# How a Nanobody Meets a YwqK Family Antitoxin, One Side Chain at a Time

The target is a toxin-antitoxin system YwqK family antitoxin from Actinomycetes. The nanobody covers a patch made mostly of strands, with loops along its edges. Tryptophan, phenylalanine, leucine and methionine give the patch greasy ground, while many arginines and a lysine make much of the rest positively charged. A binder therefore has two jobs here: to cover the greasy ground and to answer the positive charge.

Every structure and every binding outcome described here was computed by a model; none was measured in a laboratory.

Target sequence: MADDAADALAPGEGGLDAEGRRHGPWRESDPHGGTIAGEYVHGDRHGPWTHFFADGRVRSEMHYERGELAGPTTWYRATGGLLQRGAFLDGEKHGRWTRWDAAGRLLDEGEFDRGARTGEWNRYAPDGSVRKITRHRGRPDA

Starting nanobody: QVQLQESGGGLVQPGGSLRLSCAASGTDDDLFFAGWYRQAPGKERELVASIIDGVITHYAESVEGRFTISRDNVKNTLYLQMNSLKPEDTAMYYCRDFETDSWGQGTQVTVSS

Predicted structure:
Amino acid sequence: MADDAADALAPGEGGLDAEGRRHGPWRESDPHGGTIAGEYVHGDRHGPWTHFFADGRVRSEMHYERGELAGPTTWYRATGGLLQRGAFLDGEKHGRWTRWDAAGRLLDEGEFDRGARTGEWNRYAPDGSVRKITRHRGRPDA
Amino acid sequence: QVQLQESGGGLVQPGGSLRLSCAASGTDDDLFFAGWYRQAPGKERELVASIIDGVITHYAESVEGRFTISRDNVKNTLYLQMNSLKPEDTAMYYCRDFETDSWGQGTQVTVSS
Repeated sequence: MADDAADALAPGEGGLDAEGRRHGPWRESDPHGGTIAGEYVHGDRHGPWTHFFADGRVRSEMHYERGELAGPTTWYRATGGLLQRGAFLDGEKHGRWTRWDAAGRLLDEGEFDRGARTGEWNRYAPDGSVRKITRHRGRPDA
Repeated sequence: QVQLQESGGGLVQPGGSLRLSCAASGTDDDLFFAGWYRQAPGKERELVASIIDGVITHYAESVEGRFTISRDNVKNTLYLQMNSLKPEDTAMYYCRDFETDSWGQGTQVTVSS
């Protein structure tokens, strides 16, 4: 049984279930020198997954359900600070999403409905005031 | 506004390979969350592969192990490397930027003897 979470694993390490599928804690390399770590349930990513830059700082915090992105996510810039934050539903962006620029100031914010922008989206000026509002019709069948 | 242009489609025999490209322009968007869809005649458009921040990938079961999605941050271009192509891969392939819900015009892939 793989204790001490995926944080203690070397890249490419993890367990298998009886059918040879990835199961339990895993740590995997990315093609840019970073790593991603979390748990598999019978071959599917499930629960929290954390992506790290090559220097070990957190790049993102994500969640999966049965192999699909689901739930809260936060992404960080390599220079520090927030890049964007929101949530997924069944692999699509859903709910309120916020992005920040490299100086840590709000860039834009609005809602997704199962992958499509909906409602009012605000673009911000460097002083934090709303510079532009874009209104999206949303999904045709919603 | 993001504009997306696909290229690299064509006619190929079964077992062959193609590399699709999708160039993004008209914005500072770096294809942070982007992917490839395909649509065969008479079928609904389906997700083939997606990538977040150039590193977190997802593949449809039907293409896993044969297709590889990647992003070139410098060229602001999304790629789909398609190996071991099968006739059932025949479709129009579309690039999507999930940040803006923008779509390209598509590039045709035809796999036939």

Numbering runs sequentially along each chain shown, not by an antibody scheme. The greasy part of the target's patch includes Met62, Trp75 and Phe88, and the positive part includes Arg59, Lys93, Arg99 and Arg123. The binder reaches them with its three loops, CDR1, CDR2 and CDR3. Each mutant below was made from the best design so far, which at first was the starting nanobody.

## p.Phe33Tyr

Phe33, in CDR1, lay against the target's Phe88 and Lys93. The change to Tyr kept the aromatic ring and added a polar hydroxyl group. With p.Phe33Tyr, this binder was predicted to grip the target worse, so Phe33 stayed. Tyr33 still met Phe88 and gained a hydrogen bond to the backbone of Gly91, but its packing against Lys93 was gone. Elsewhere, the binder's Arg96 lost a hydrogen bond to the backbone of Gly115. These losses may have outweighed the new bond.

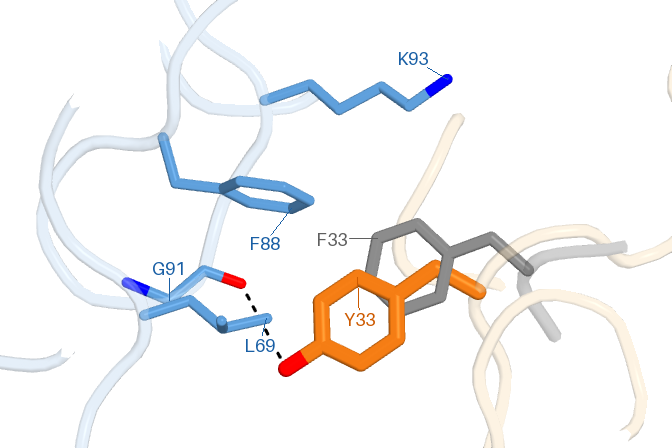
The p.Phe33Tyr change, with the old side chain in gray, the new one in orange, and the target's Leu69, Phe88, Gly91 and Lys93 in blue. In every panel, a dashed line is a polar contact in that particular model; the discussion ignores those that don't recur across predictions.

## p.Phe32Leu

Next door in CDR1, Phe32 packed against the target's Trp75, Leu83 and Gln84. Leu is also greasy, but it is smaller and has no ring. In simulations of the complex with the target, the p.Phe32Leu variant was predicted to bind far less favorably than the best design so far, and Phe32 was kept. The model could no longer place the variant reliably against the target. A likely reason is that Leu could not replace the broad aromatic face beside Trp75.

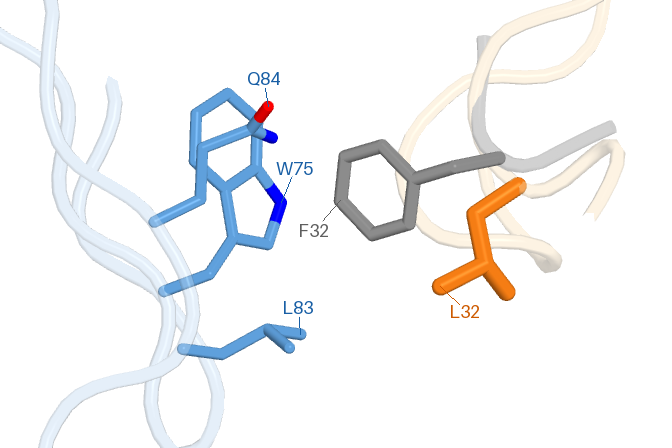
The p.Phe32Leu change beside the target's Trp75, Leu83 and Gln84.

## p.Asp29Glu

Asp29, also in CDR1, made no lasting contact with the target. Glu carries the same negative charge on a longer side chain. p.Asp29Glu was predicted to render the binder neither more nor less potent at binding the target, and Asp29 remained in the best design so far. The model did show Glu29 forming salt bridges with Arg99 and Arg123. Why these brought no predicted gain is not clear from the contacts.

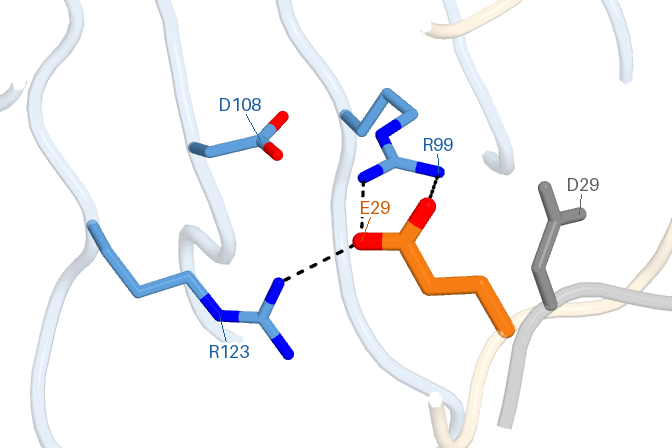
The p.Asp29Glu change near the target's Arg99, Asp108 and Arg123.

## p.Ile56Leu

Ile56, in CDR2, packed against the target's Ile36, His51 and Met62. Leu is equally greasy and the same size, but branches differently. The p.Ile56Leu mutant should, by prediction, bind the target more avidly than the previous best, and it became the best design so far. Leu56 kept Met62 and added Trp75, while neighboring Val55 picked up packing against Arg59. The new contact with Trp75 may have helped.

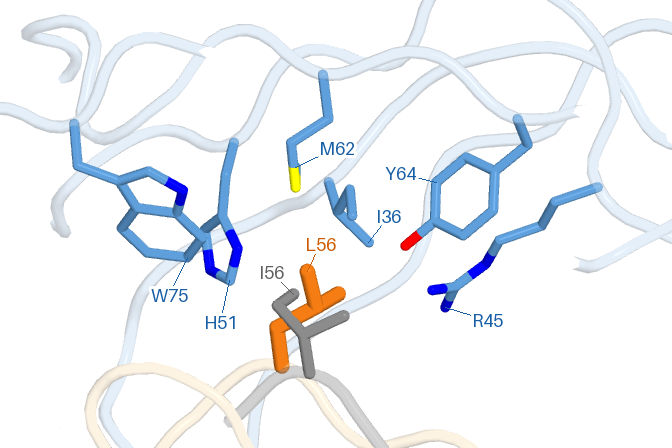
The p.Ile56Leu change among target residues including Ile36, His51, Met62 and Trp75.

## p.Ile52Val/p.Thr57Ser/p.Asp101Ser

Three changes came together on the Leu56 design. Ile52 in CDR2 packed against the target's Trp75, Thr57 in CDR2 lightly brushed Arg45, and Asp101 in CDR3 made only slight contact with Gly115 and Ala116. For p.Ile52Val/p.Thr57Ser/p.Asp101Ser, the model expected binding to fall steeply, so none was carried forward. No dependable placement on the target survived. All three side chains became smaller, which may have cost contact, but this mutant cannot show which change mattered most.

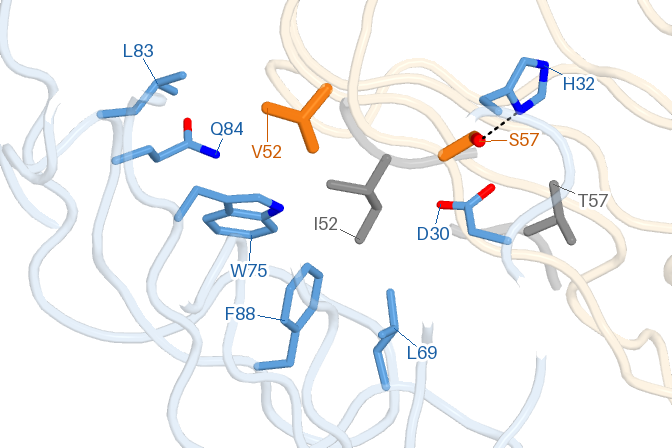
The p.Ile52Val and p.Thr57Ser changes, with target residues including His32, Trp75 and Phe88.

## p.Phe33Tyr, now beside Leu56

The first change was tried again, this time with Leu56 in place. Phe33 still packed against the target's Phe88 and Lys93. The computed entry for p.Phe33Tyr listed its effect on binding as strongly unfavorable, and Phe33 stayed once more. Tyr33 kept Phe88 but again lost Lys93. The whole binder also shifted, breaking the salt bridge from Asp28 to Arg123 and the contacts of His58 with Tyr64. The repeated loss of Lys93 may be part of the reason.

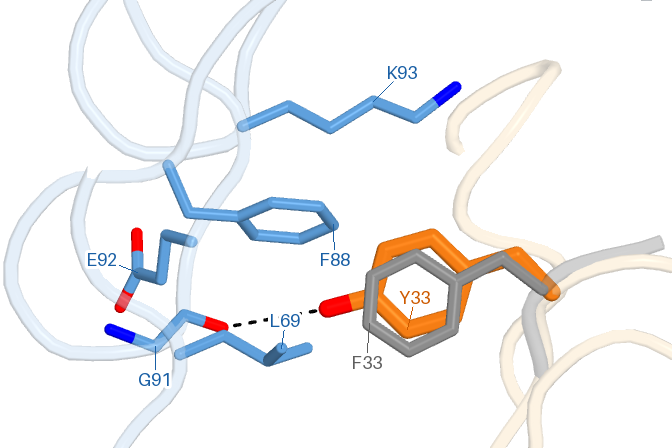
The p.Phe33Tyr change in the Leu56 design, near the target's Phe88, Gly91, Glu92 and Lys93.

## p.Phe32Ile

Phe32 still covered the target's Trp75, Leu83 and Gln84. Ile offered a greasy but ringless alternative. With p.Phe32Ile, this binder was predicted to grip the target far worse, and Phe32 was retained. As with Leu, the model found no trustworthy arrangement. The result fits the same inference: this site probably needs an aromatic ring, not just a greasy side chain.

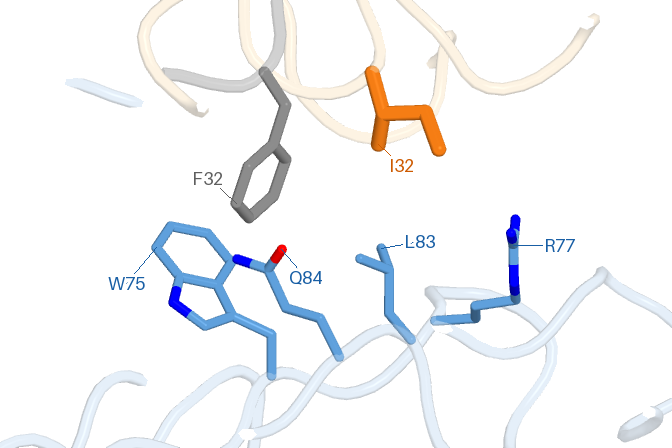
The p.Phe32Ile change beside the target's Trp75, Arg77, Leu83 and Gln84.

## p.Asp53Leu/p.Arg96Lys/p.Glu99Asp

These changes touched three charged residues. Asp53 in CDR2 formed a salt bridge with the target's Arg59 and packed against Trp75. In CDR3, Arg96 paired with Glu92, while Glu99 paired with Lys93 and Arg99 and made a backbone hydrogen bond to Arg117. In simulations of the complex with the target, the p.Asp53Leu/p.Arg96Lys/p.Glu99Asp variant was predicted to bind far less favorably than the best design so far, which was left unchanged. Its placement was unreliable. Lys96 and Asp99 kept their charges, but Leu53 could not pair with Arg59. That may have contributed, though the three effects cannot be separated.

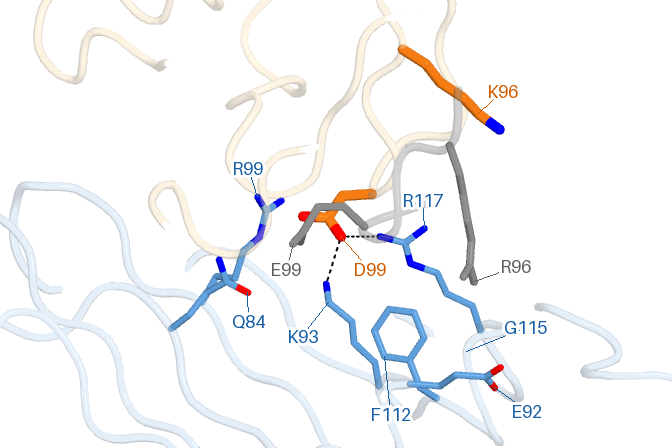
The p.Arg96Lys and p.Glu99Asp changes, with target residues including Glu92, Lys93, Arg99 and Arg117.

## p.Gly54Asp/p.Leu56Ile/p.His58Trp

All three sites lie in CDR2. Gly54 grazed the target's His32, Leu56 packed against Met62 and Trp75, and His58 hydrogen-bonded to Tyr64 while packing against Tyr64 and Leu69. p.Gly54Asp/p.Leu56Ile/p.His58Trp was predicted to render the binder far less potent at binding the target, so all three original residues stayed. The model gave no secure placement. Ile56 had served in the starting design, so it is unlikely to explain the whole drop. Trp58 is much bulkier than His and may have fitted poorly, but no single change can be blamed.

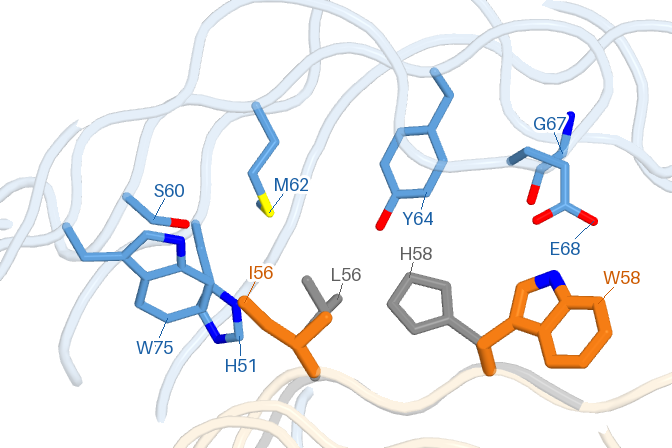
The p.Leu56Ile and p.His58Trp changes laid onto the earlier pose, near target residues including His51, Met62, Tyr64 and Trp75.

## p.Asp101Ser

This change was now tested alone. Asp101, in CDR3, only skimmed the target's Gly115 and Ala116. The p.Asp101Ser mutant should, by prediction, bind the target far less avidly than the best design so far, and Asp101 was kept. The variant had no dependable pose. Ser is smaller and uncharged, but contacts this faint do not explain so large a predicted loss.

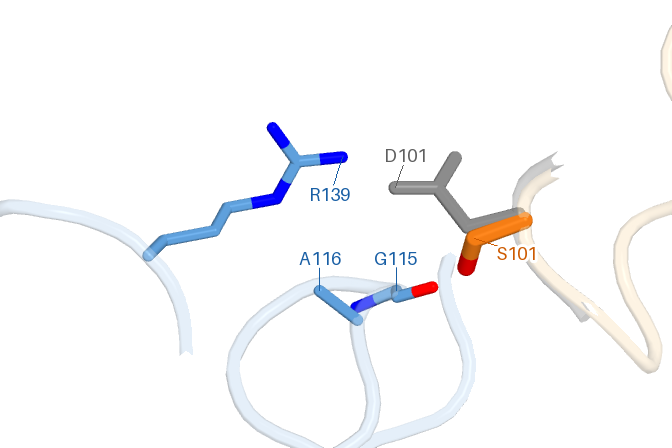
The p.Asp101Ser change laid onto the earlier pose, near the target's Gly115, Ala116 and Arg139.

## p.Phe32Val/p.Gly54Asp/p.Thr57Ile

Phe32 packed against the target's Trp75, Leu83 and Gln84, while Gly54 and Thr57 made only slight contact with His32 and Arg45. For p.Phe32Val/p.Gly54Asp/p.Thr57Ile, the model expected binding to fall sharply, and the best design so far stood. The variant could not be placed with confidence. Val32 removed the aromatic ring, as Leu and Ile had done on their own, so it probably contributed. The effects of Asp54 and Ile57 remain unknown.

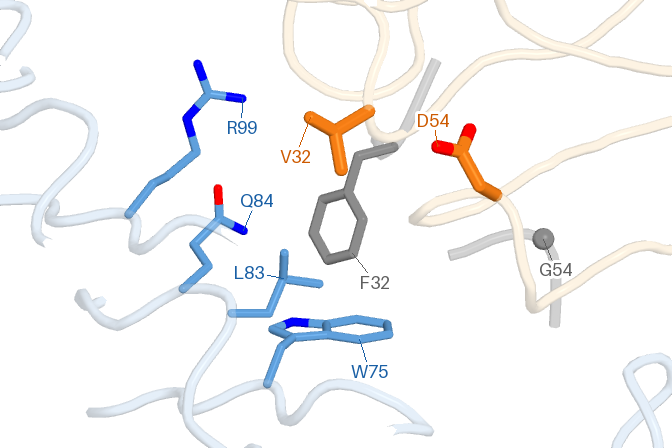
The p.Phe32Val and p.Gly54Asp changes, with the target's Trp75, Leu83, Gln84 and Arg99.

## p.Asp28Tyr/p.Ile52Arg/p.Gly54Phe

Asp28, in CDR1, formed a salt bridge with the target's Arg123. In CDR2, Ile52 packed against Trp75 and Gly54 touched His32 slightly. The computed entry for p.Asp28Tyr/p.Ile52Arg/p.Gly54Phe listed its effect on binding as strongly unfavorable, and none of the changes was adopted. No reliable pose emerged. Together, the first two changes removed a negative charge and added a positive one facing a target patch already rich in arginine. That is a plausible reason, but the group does not isolate it.

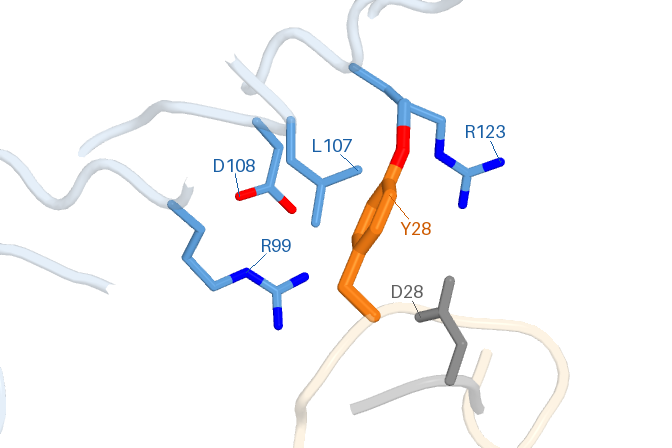
The p.Asp28Tyr change near the target's Arg99, Leu107, Asp108 and Arg123.

## p.Ile52Ala

Here position 52 was changed alone. Ile52 packed against the target's Trp75, and Ala kept only a small part of that greasy side chain. With p.Ile52Ala, this binder was predicted to grip the target far worse, so Ile52 remained. The model lost its confident placement. Ala was probably too small to fill the space beside Trp75.

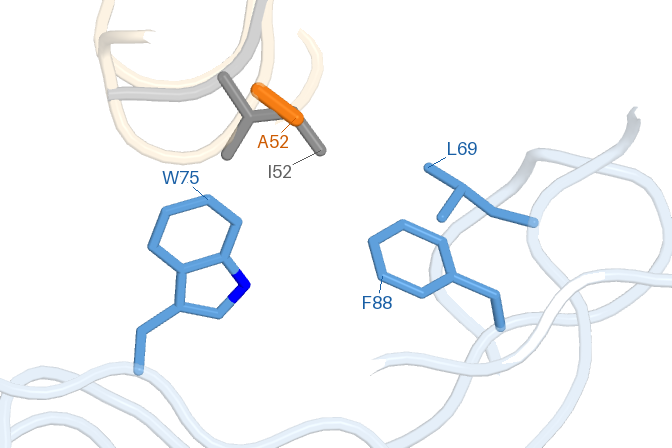
The p.Ile52Ala change laid onto the earlier pose, near the target's Leu69, Trp75 and Phe88.

## p.Asp29Glu/p.Phe33Tyr/p.Glu99Asp

Two CDR1 changes joined one in CDR3. Asp29 barely reached the target's Arg99, and Phe33 packed against Phe88 and Lys93. Glu99 formed salt bridges with Lys93 and Arg99 and a backbone hydrogen bond to Arg117. In simulations of the complex with the target, the p.Asp29Glu/p.Phe33Tyr/p.Glu99Asp variant was predicted to bind more favorably than the previous best, and all three changes were carried forward.

Glu29 now paired with Arg77 and packed against Leu107. Tyr33 kept Lys93, though not Phe88. Asp99 held all of Glu99's contacts and added a hydrogen bond to Gln84. The salt bridge from Asp28 to Arg123 and the contacts of His58 with Tyr64 disappeared. The new contacts of Glu29 and Asp99 may have made up for those losses, but the credit belongs to the group.

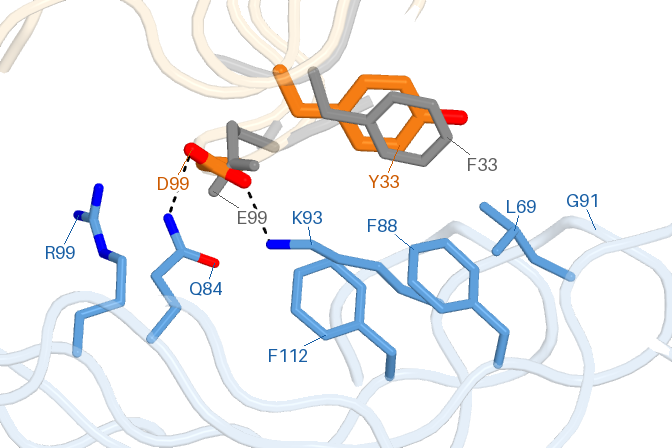
The p.Phe33Tyr and p.Glu99Asp changes, with target residues including Gln84, Phe88, Lys93 and Arg99.

## p.Asp99Glu

This change restored the longer acid at position 99 while keeping Glu29 and Tyr33. Asp99 had hydrogen-bonded to the target's Gln84, paired with Lys93 and Arg99, and made its backbone bond to Arg117. p.Asp99Glu was predicted to render the binder less potent at binding the target, so Asp99 stayed. Glu99 lost the salt bridge with Arg99, and Glu29 lost its contacts with Arg77 and Leu107. Tyr33 gained a hydrogen bond to the backbone of Gly91. The weaker pairing with the target's positive charges is a likely reason.

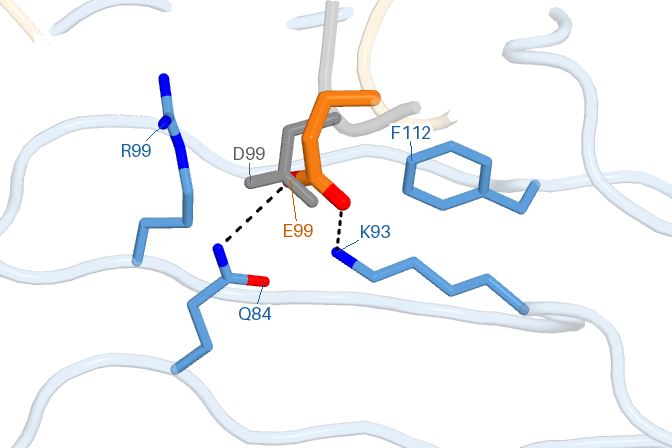
The p.Asp99Glu change near the target's Gln84, Lys93, Arg99 and Phe112.

## p.Gly54Leu

Gly54, in CDR2, has no side chain beyond a hydrogen, and it met the target's His32 only through a backbone hydrogen bond. The p.Gly54Leu mutant should, by prediction, bind the target more avidly than the previous best, and Leu54 was carried forward. Leu54 kept the backbone bond and packed against His32. Asp101 gained packing against Arg117 and a hydrogen bond to its backbone, while Asp53 lost its packing against Trp75 and Val55 lost Arg59. The added greasy contact with His32 probably helped.

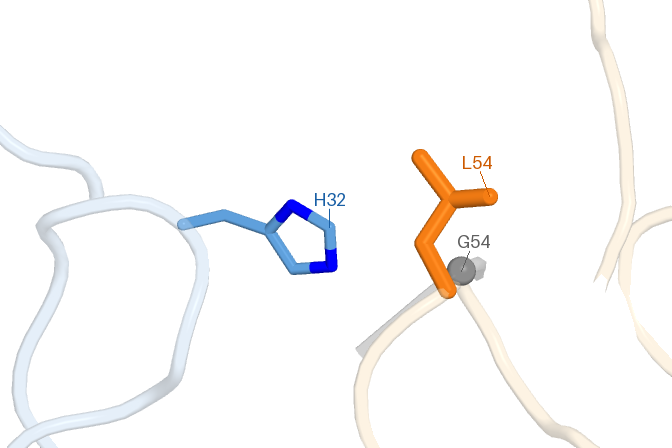
The p.Gly54Leu change beside the target's His32.

## p.Glu29Met/p.Asp53Glu/p.Asp101Gln

Glu29 paired with the target's Arg77 and packed against Leu107. Asp53 held Arg59 through a salt bridge and a backbone hydrogen bond. Asp101 packed against Arg117 and hydrogen-bonded to its backbone. For p.Glu29Met/p.Asp53Glu/p.Asp101Gln, the model expected binding to fall steeply, and the best design so far was unchanged. Glu53 kept its salt bridge and packed against Arg59 and Trp75, but Met29 and Gln101 made no lasting contact. The binder shifted, and Arg96 and Asp99 lost their hydrogen bonds to Gly115 and Gln84. Losing two negative charges facing target arginines may explain part of the drop, though the changes were not separated.

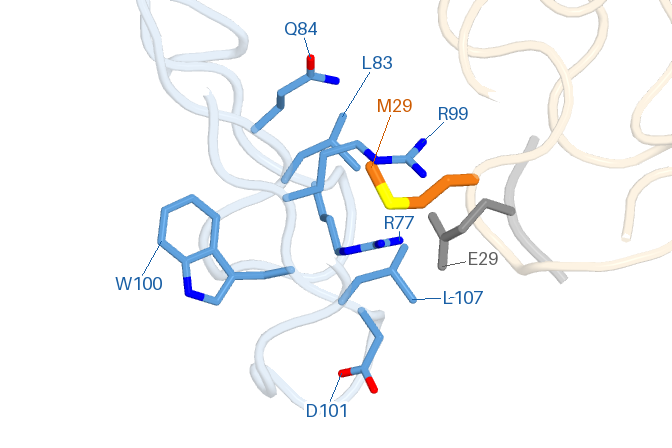
The p.Glu29Met change, with target residues including Arg77, Arg99, Trp100 and Leu107.

## The overall best design

The overall best was the Leu54 mutant. It differed from the starting nanobody by p.Asp29Glu/p.Phe33Tyr/p.Gly54Leu/p.Ile56Leu/p.Glu99Asp and was predicted to bind far better than that start, through an interface the model placed with confidence.

Final nanobody: QVQLQESGGGLVQPGGSLRLSCAASGTDEDLFYAGWYRQAPGKERELVASIIDLVLTHYAESVEGRFTISRDNVKNTLYLQMNSLKPEDTAMYYCRDFDTDSWGQGTQVTVSS

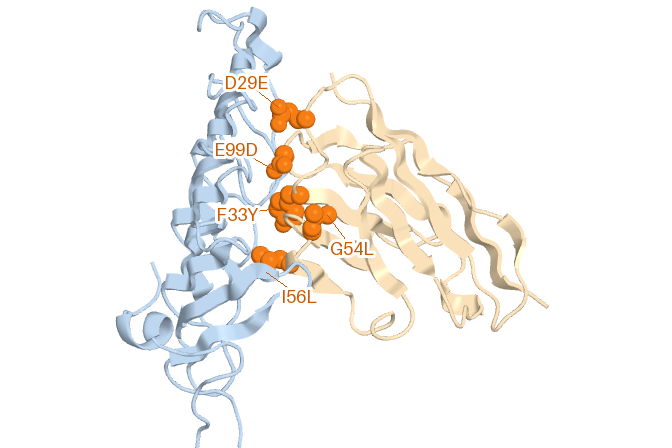
The whole final complex, with the target in pale blue, the binder in pale orange, and the side chains that differ from the start as orange spheres.

## What this target wants from a binder

The predictions favor a greasy center. Position 32 carries much of it and appears to need Phe: Leu and Ile each failed alone, and Val failed within a group. Position 52 favors Ile against Trp75. Ala was predicted to be far worse alone, while Val and Arg appeared only in failed groups. Leu was predicted to do well at position 56 against Met62, and at position 54 against His32. Asp and Phe at 54 were never tested alone, so they remain unjudged.

Around that center, the predictions favor negative charge. An acid at position 99 answers Lys93 and Arg99, with Asp preferred over Glu once Glu29 and Tyr33 were present. Asp53 pairs with Arg59, and Glu53 kept that pairing even in a failed group. Asp101 is worth keeping, since Ser alone was predicted to be far worse, although the contacts do not fully say why. Glu29 can reach Arg77, but alone, in the starting design, it made no predicted difference.

Position 33 teaches caution. Tyr was predicted to be worse twice when introduced alone, yet it belonged to a group that was predicted to do better. An aromatic residue suits the site, but the choice between Phe and Tyr seems to depend on its neighbors.

The predictions therefore advise against trimming the greasy residues at 32 and 52, and against removing the acid at 101. They also give reason for care in stripping acids from 29 and 53, where the evidence comes only from combined changes.